# Reading an antibody interface with acyl carrier protein

The starting design is an antibody Fv modelled against acyl carrier protein from Bacillota, sitting mainly over the target's first helix and the loop that follows it.

Target sequence: MEELVIKNLMEQLELSRDEITPDSRFVEDFSMDSLDMVEMLIDLEKQTGIKIPNEEIKDIRTVGELVRYLEAKKG

Starting design: VH: QVQLVQSGAEVKKPGASVKVSCKASGYTFTSYIMHWVRQAPGQGLEWMGRINPKNGVTKYAPRLQDRVTMTRDTSTSTVYMELSSLRSEDTAVYYCARNLLISKGYWGQGTTVTVSS VL: DVVMTQSPLSLPVTLGQPASISCKSSQSLLYGGELIALNWFQQRPGQSPRRLIYWGNLRDSGVPDRFSGSGSGTDFTLKISRVEAEDVGVYYCMQFSTSPRTFGQGTRLEIK

Backbone model:
């Protein structure tokens, strides 16, 4: 799950691998806006089948938080 | 069709600065990261940095960090790379490039900067 | 910085014959057991570079299937199954595992 999230961030934001850590913040560290977040989550949904409700997106602020959310939903 | 058109050749003395422009057309300018890569005569490629045109956020190669500034103007769909305190080693062709990782890459035609003492 | 070392630096090839270009990194580009943070670029004479291969082995759009990338860890190869006249140029590998992105020194492919 973590590898998939990291791959998608690297592709969307043109980042090197070492620029992404579990503590990396989508807004403050990557300058992602709400459209960037939605785009990433749609791509991840296509790959995982996991849809994150809009009301829960606000609570996911870091890479690590997203990975943990997706792993919990995968079971 | 995607085009990246760069400004013309420059001749500079050591210690001066140069500012190279790269005008984009044929796509949504703010949706794609722009990179700068240079190539010294007869040598390989060196990544200089990148800019996100949506918000102006940059990342520079540490070796150039003190001397390089990248900016953009969304009203003209243009990115700029400025290199200060020029040295003879900065003589190179400077390229702007959209997308190094995923989709078909688009590169400007290159801008020759010559620094002669 | 991650050092990328290419060999050979000059590669004369007969038309229609295979070519193989090696790229070695000073540290592993394999992340998470699956991801290869490496791209290959071609620069034809007098032209800007273009990407051929991304993620180690995926061909960019419009790149002929005679080009293939392989390798893992620190050792990577670009292969051309049958060299054509249009393949003359310089080939670069680039890593994006560790910032800053770094390129190999290039391999110049020529027709004998």
């Amino acid at each position: 799950m973590e590898e998939l999230v990291i791959k998608n961030l690297m592709e969307q934001l043109e980042l090197s691998r070492d620029e992404i850590t579990p503590d990396s913040r989508f807004v403050e560290d990557f300058s992602m806006d709400s459209l960037d977040m939605v785009e990433m989550l749609i791509d991840l949904e296509k790959q995982t089948g996991i849809k994150i409700p809009n009301e829960e997106i606000k609570d996911i602020r870091t890479v690590g938080e997203l990975v943990r959310y997706l792993e919990a939903k995968k079971g | 069709q995607v085009q990246l058109v760069q400004s013309g050749a420059e001749v500079k003395k050591p210690g001066a600065s140069v500012k190279v422009s790269c005008k984009a057309s044929g796509y949504t300018f703010t949706s794609y990261i722009m990179h700068w890569v240079r190539q010294a005569p007869g040598q390989g490629l060196e990544w200089m940095g990148r800019i996100n045109p949506k918000n102006g956020v940059t990342k520079y190669a540490p070796r150039l960090q003190d001397r390089v500034t990248m900016t953009r103007d969304t009203s003209t769909s243009t990115v700029y790379m400025e290199l200060s305190s020029l040295r003879s080693e900065d003589t190179a062709v400077y390229y702007c490039a959209r997308n190094l990782l995923i989709s078909k890459g688009y590169w400007g035609q290159g801008t020759t900067v010559t620094v002669s003492s | 910085d991650v050092v990328m070392t290419q060999s050979p630096l000059s590669l004369p090839v007969t038309l229609g014959q295979p070519a193989s270009i090696s790229c070695k990194s000073s540290q592993s580009l394999l992340y998470g057991g699956e991801l290869i943070a490496l791209n290959w670029f071609q620069q034809r004479p007098g032209q800007s570079p273009r990407r051929l291969i991304y993620w180690g082995n995926l061909r960019d759009s419009g790149v002929p299937d005679r080009f293939s990338g392989s390798g893992s860890g620190t050792d990577f190869t670009l292969k051309i199954s049958r060299v054509e006249a249009e393949d003359v140029g310089v080939y670069y590998c680039m890593q994006f595992s560790t910032s800053p992105r770094t390129f190999g020194q290039g391999t110049r492919l020529e027709i004998k």

All structures and binding effects here are computed predictions, so don't take them as experimental results. H: and L: mark the binder's heavy and light chains, numbered sequentially along each, and residues without a prefix belong to the target.

H:I33, H:H35, CDR-H3 and L:R101 gather around E14. The light chain covers K7, M10 and E11 on the helix and pairs backbones with R17 and D18. Farther out, H:R50 and H:K59 form salt bridges with E19, as H:K54 does with D33 and D36. Each round is compared with the reference, meaning the best design so far, and its edits carry forward only if they improve on it.

## The first helix and adjoining loop

Round 1 tries H:L101R in CDR-H3, where the leucine rests against E14 and hydrogen-bonds to it through its backbone. The variant is predicted to bind about as strongly as the reference. Arginine lies against M10 and E14 and bonds to the M10 backbone instead, probably an even trade.

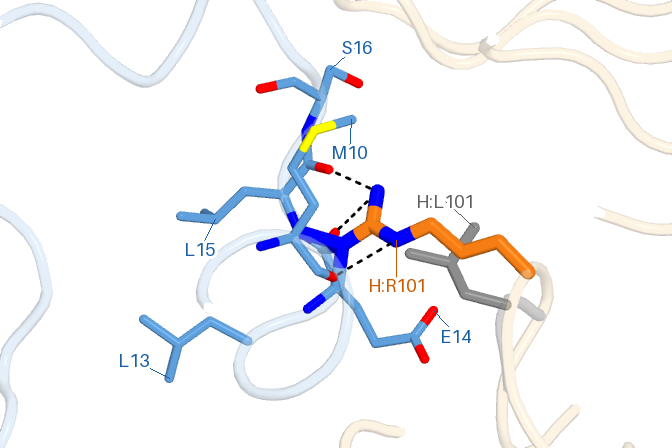
H:L101R near M10, E14 and S16, with the old side chain in gray, the new one in orange and target residues in blue. Throughout, dashed lines are the polar contacts of just the one model drawn; the text goes by what most predictions agree on, which may be fewer bonds.

Round 2 makes L:G33Y in CDR-L1, at a glycine that only grazes E3. For this binder, the edit is modelled as binding-neutral. The backbones of L:Y33 and L:G32 now hydrogen-bond to E3, but such bonds may gain little over those with water.

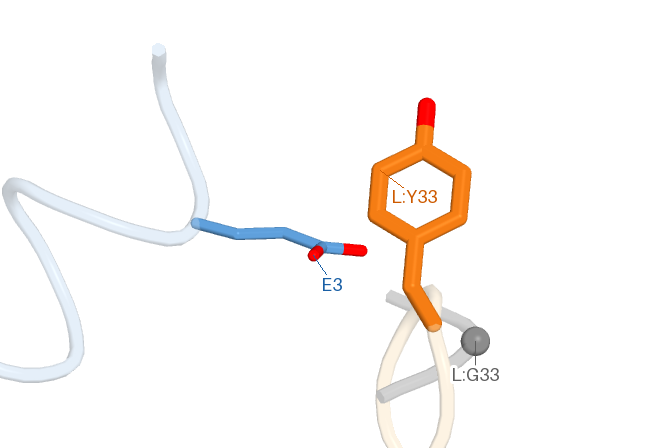
L:G33Y beside target E3.

Round 3 tests L:S97A in CDR-L3, where serine pairs backbone to backbone with R17 and D18. The edit appears inconsequential for predicted binding. Alanine keeps that pairing, which suggests the serine hydroxyl contributes little.

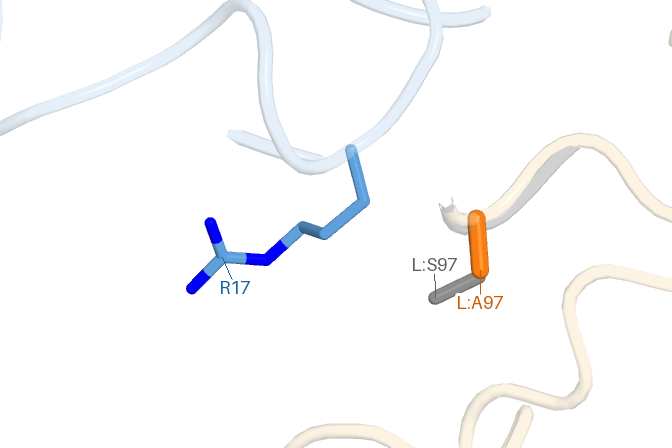
L:S97A beside target R17.

## The acidic patch, E14 and R17

Round 4 brings H:K54Y to CDR-H2, replacing the lysine that bridges D33 and D36. Honestly, the mutant looks like a step backward in the predictions. The model cannot place it reliably, but a neutral ring presumably fails to replace a positive charge between carboxylates.

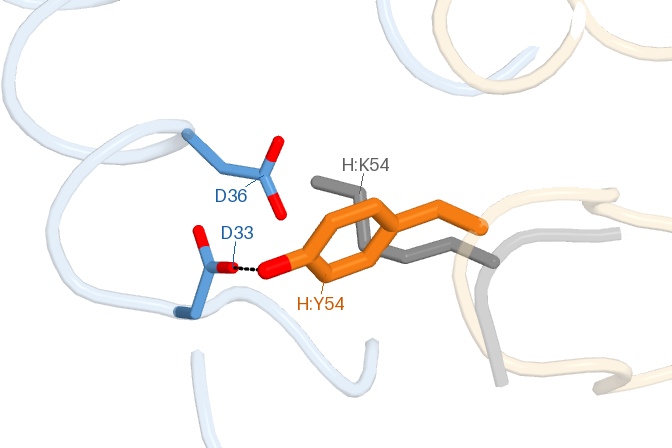
H:K54Y with target D33 and D36.

Round 5 tries H:L100P in CDR-H3, where the leucine's backbone hydrogen-bonds to E14. The variant is predicted to bind more strongly and becomes the reference. Proline, which has no backbone NH, hardly contacts E14. The H:L101 bond to E14 and the H:K59 bridge to E19 also disappear, so the contacts don't explain the gain.

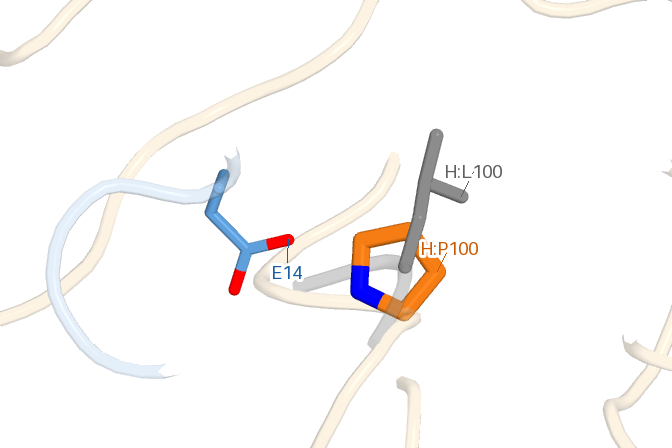
H:L100P beside target E14.

Round 6 makes L:S97I at the serine paired with R17 and D18. For this binder, the edit is expected to hinder binding. No dependable pose emerges. Since alanine is tolerated, the trouble may be branched, greasy bulk in a polar spot.

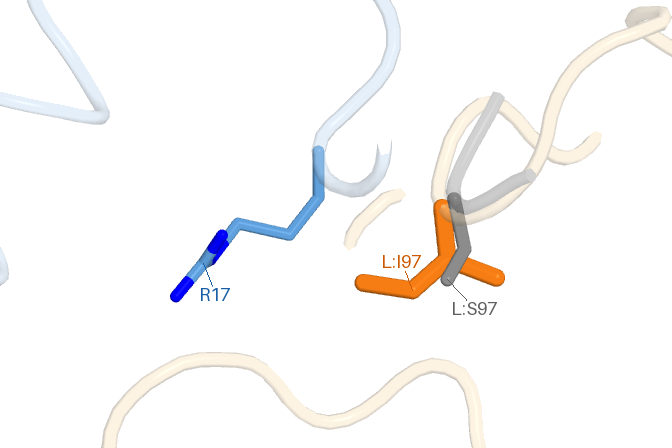
L:S97I beside target R17.

Round 7 tests L:S97D at that same backbone-paired serine. The edit appears highly beneficial to predicted binding and joins H:L100P in the reference. Aspartate keeps the pairing, nestles against R17 and forms a salt bridge with it. Nearby, L:Y31 gains a hydrogen bond to E2, and both L:Y31 and L:L35 reach I6. Given the alanine and isoleucine results, matching the charge of R17 is the likely reason.

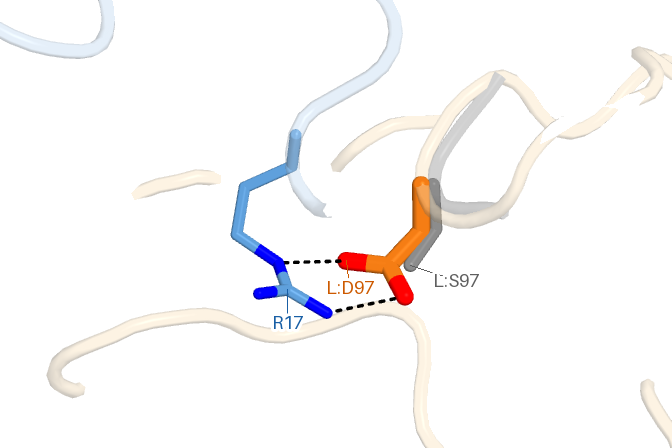
L:S97D beside target R17.

## The light-chain face and its border with CDR-H3

Round 8 combines L:E34R and L:L35Y in CDR-L1. The glutamate sits near the like-charged E3, while the leucine covers E3, I6 and K7. This mutant looks like a step backward in the model. Arginine finds no lasting partner, tyrosine keeps E3 and K7 but loses I6, and the L:Y31 bond to E2 goes. A poorer fit along the helix is plausible, though neither edit can be blamed alone.

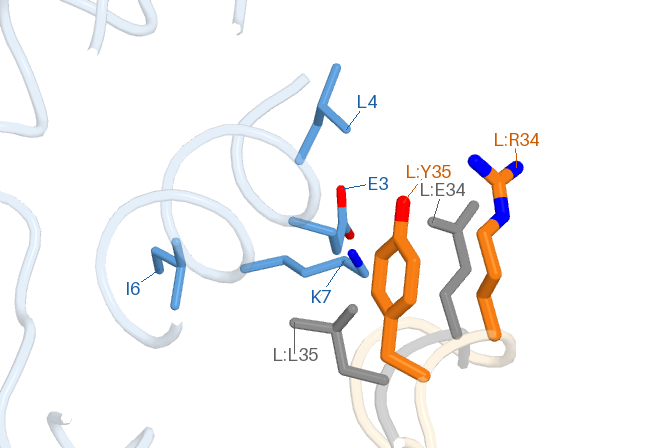
L:E34R and L:L35Y with target E3, I6 and K7.

Round 9 pairs H:N99L with L:R101Y. The CDR-H3 asparagine just brushes E14, whereas the CDR-L3 arginine both bridges its carboxylate and hydrogen-bonds to its backbone. The variant is predicted to bind far less strongly. Leucine still makes little contact, and tyrosine keeps the backbone bond and leans on S16 but cannot form the salt bridge. That loss is the main suspect, although the pair doesn't isolate it.

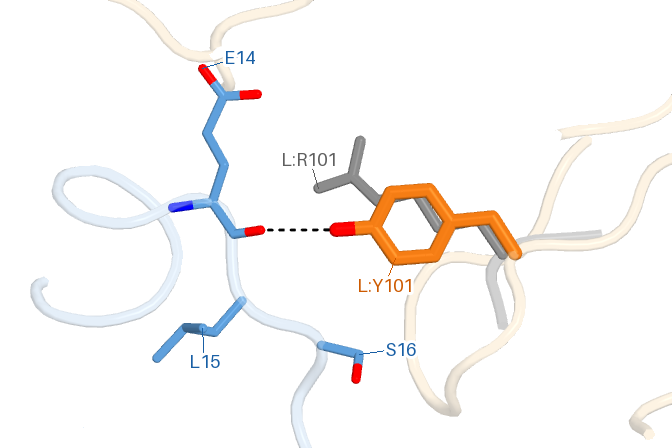
L:R101Y with target E14, L15 and S16.

Round 10 makes L:S99Y in CDR-L3, where serine touches E19 and bonds to D18 through its own backbone. For this binder, the edit is predicted to hinder binding severely. Tyrosine engages S16 and the E14 backbone instead, and the H:R50 bridge to E19 disappears, along with packing at L13 and I6. The ring probably needs enough room to unsettle both chains.

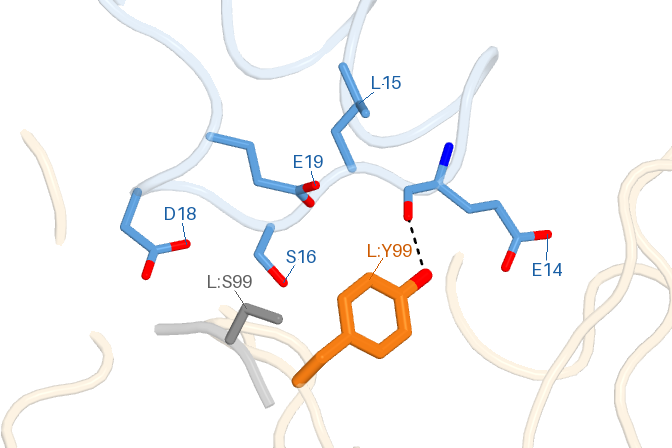
L:S99Y with target E14, S16, D18 and E19.

Round 11 combines L:A37L, at a CDR-L1 alanine with no persistent target contact, and L:D97A, at the aspartate bridging R17. The pair appears very detrimental to computed binding. Leucine now presses against R17 and alanine retains the backbone pairing, but the salt bridge is gone. Rounds 3 and 7 point to the missing charge, though the leucine may contribute.

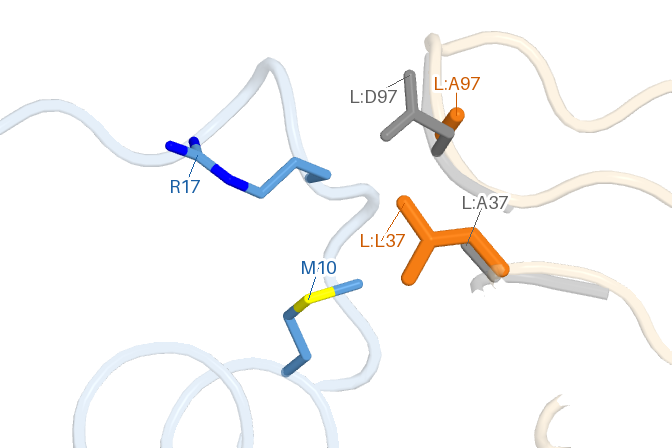
L:A37L and L:D97A with target M10 and R17.

Round 12 tries H:L101Y with L:Y31R. The leucine rests on M10, while the CDR-L1 tyrosine bonds to E2 and lies against I6 and R17. Honestly, the modelled mutant looks like a big step backward. H:Y101 touches M10 and E11, but L:R31 keeps only R17, and L:D97 loses its salt bridge. An extra positive charge beside R17 may disrupt that pairing, although the heavy-chain edit could share the blame.

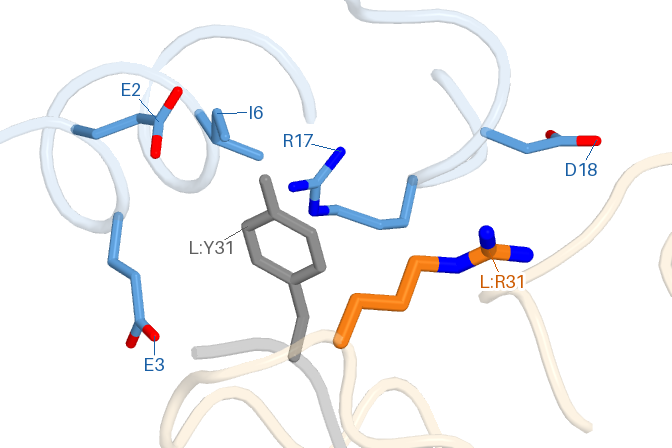
L:Y31R with target E2, I6 and R17.

## Around E14 and along the helix

Round 13 tests H:N99R at the asparagine that skims E14. The variant is expected to bind less strongly. Arginine packs against E14 without forming a salt bridge. With L:R101 already serving that carboxylate, another large cation may be hard to accommodate.

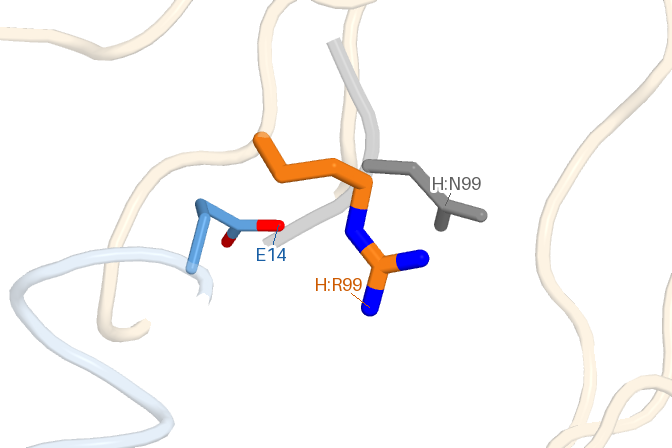
H:N99R beside target E14.

Round 14 makes L:L35I at the leucine covering E3, I6 and K7. For this binder, the edit is computed to be binding-neutral. Isoleucine gives up K7 but holds E3 and I6, so a similarly sized aliphatic group seems sufficient.

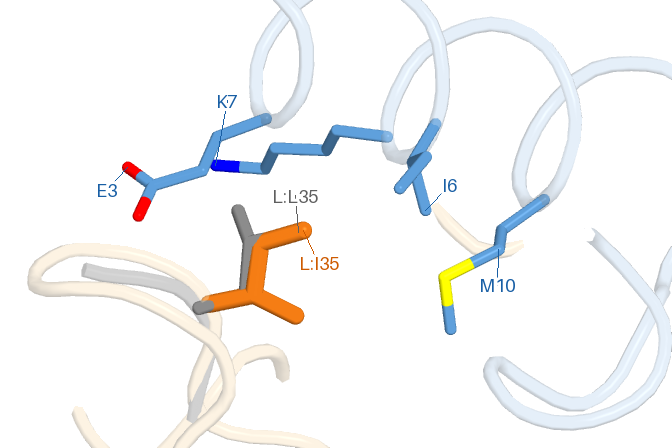
L:L35I with target E3, I6 and K7.

Round 15 tries L:F96S in CDR-L3, where phenylalanine lies on M10 and pairs backbones with R17. The edit appears detrimental to predicted binding. Serine preserves the backbone bond but loses M10, which suggests that the ring's hydrophobic contact with methionine matters.

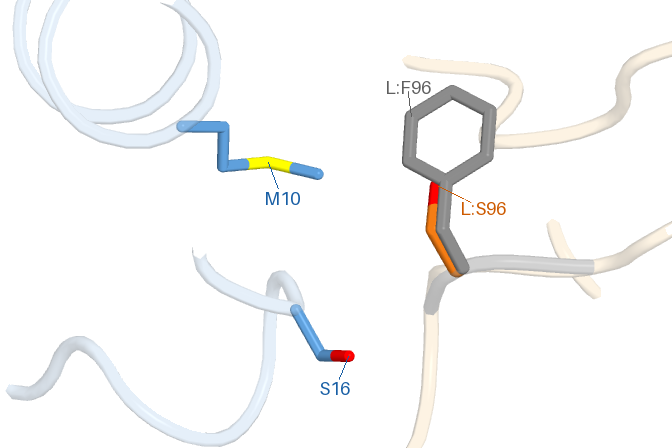
L:F96S with target M10 and S16.

Round 16 combines H:P100L, restoring the starting residue, with H:I102G. In this stretch of CDR-H3, the proline scarcely meets E14 and the isoleucine rests on E11. Honestly, the mutant looks like an improvement in the predictions, and it becomes the reference. The backbones of H:L100 and H:G102 both hydrogen-bond to E14, and H:R50 closes against it. Because leucine loses to proline in round 5, glycine probably makes the difference, perhaps by letting the loop turn its NH groups toward the carboxylate.

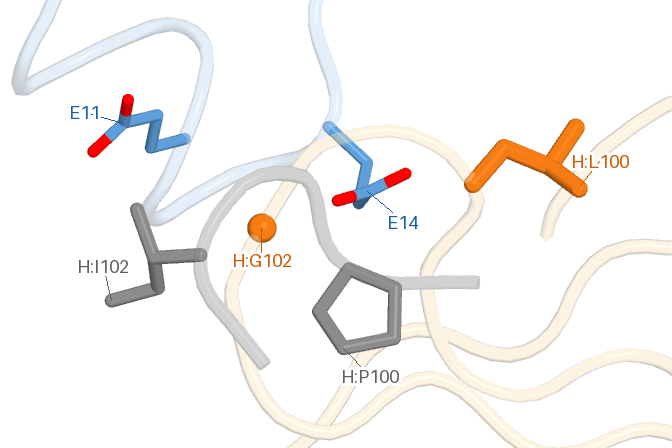
H:P100L and H:I102G with target E11 and E14.

Round 17 tests L:E34Y at the glutamate lying against the like-charged E3. The variant is predicted to bind about as strongly. Tyrosine hardly reaches E3, so any relief from repulsion may be small or offset by lost packing.

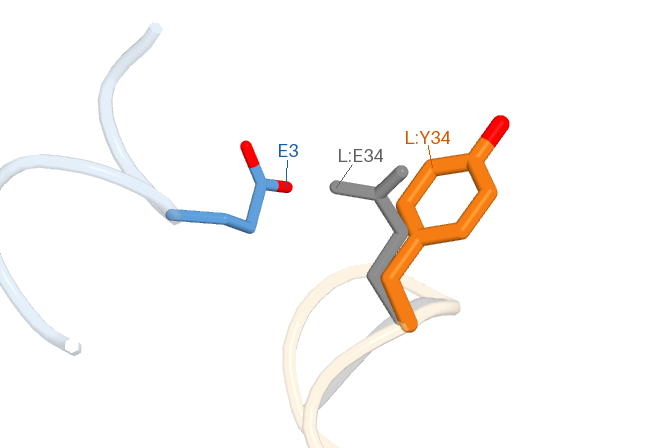
L:E34Y beside target E3.

Round 18 makes H:N99Q, at an asparagine that now sits against E14. For this binder, the edit is modelled as binding-neutral. Glutamine keeps that contact and adds a hydrogen bond to the E11 backbone, which may only repay the cost of ordering a longer side chain.

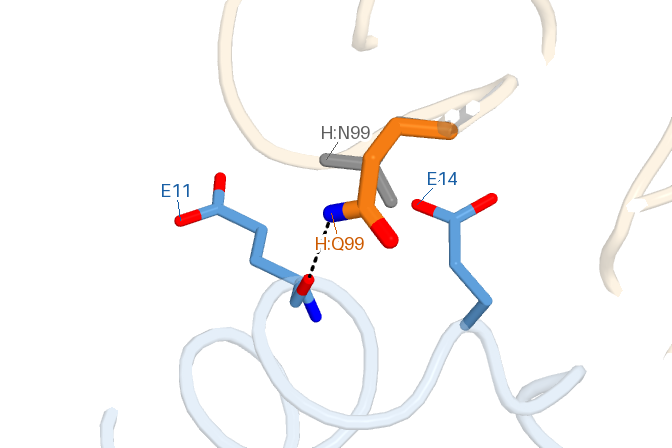
H:N99Q with target E11 and E14.

## The interface as a whole

The best design overall is the reference from round 16, predicted to bind far better than the start. It differs only by L:S97D and H:I102G, since H:L100P is reversed.

Final design: VH: QVQLVQSGAEVKKPGASVKVSCKASGYTFTSYIMHWVRQAPGQGLEWMGRINPKNGVTKYAPRLQDRVTMTRDTSTSTVYMELSSLRSEDTAVYYCARNLLGSKGYWGQGTTVTVSS VL: DVVMTQSPLSLPVTLGQPASISCKSSQSLLYGGELIALNWFQQRPGQSPRRLIYWGNLRDSGVPDRFSGSGSGTDFTLKISRVEAEDVGVYYCMQFDTSPRTFGQGTRLEIK

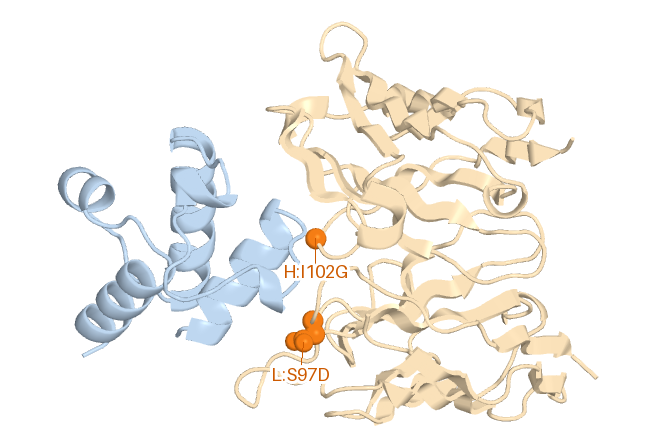
The final complex, with the target in pale blue, the binder in pale orange and side chains that differ from the start as orange spheres.

The predictions favor a binder that matches particular charges: aspartate at L:97 for R17, lysine at H:54 for D33 and D36, and probably arginine at L:101 for E14 and at H:50 for E19. They also favor surrounding E14 with hydrogen-bond donors from H:H35 and the CDR-H3 backbone, with glycine at H:102 alongside leucine at H:100. On the helix, the preferred arrangement has phenylalanine at L:96 over M10, leucine or isoleucine at L:35 over I6, and probably tyrosine at L:31. L:W55 covers K7, M10 and E11, though no round tests it.

The model tolerates some variation at L:33, L:34 and H:101, and accepts either amide side chain at H:99. It disfavors arginine at H:99, branched hydrophobic bulk at L:97, a large ring in place of the small serine at L:99, and edits that cost R17 its acidic partner.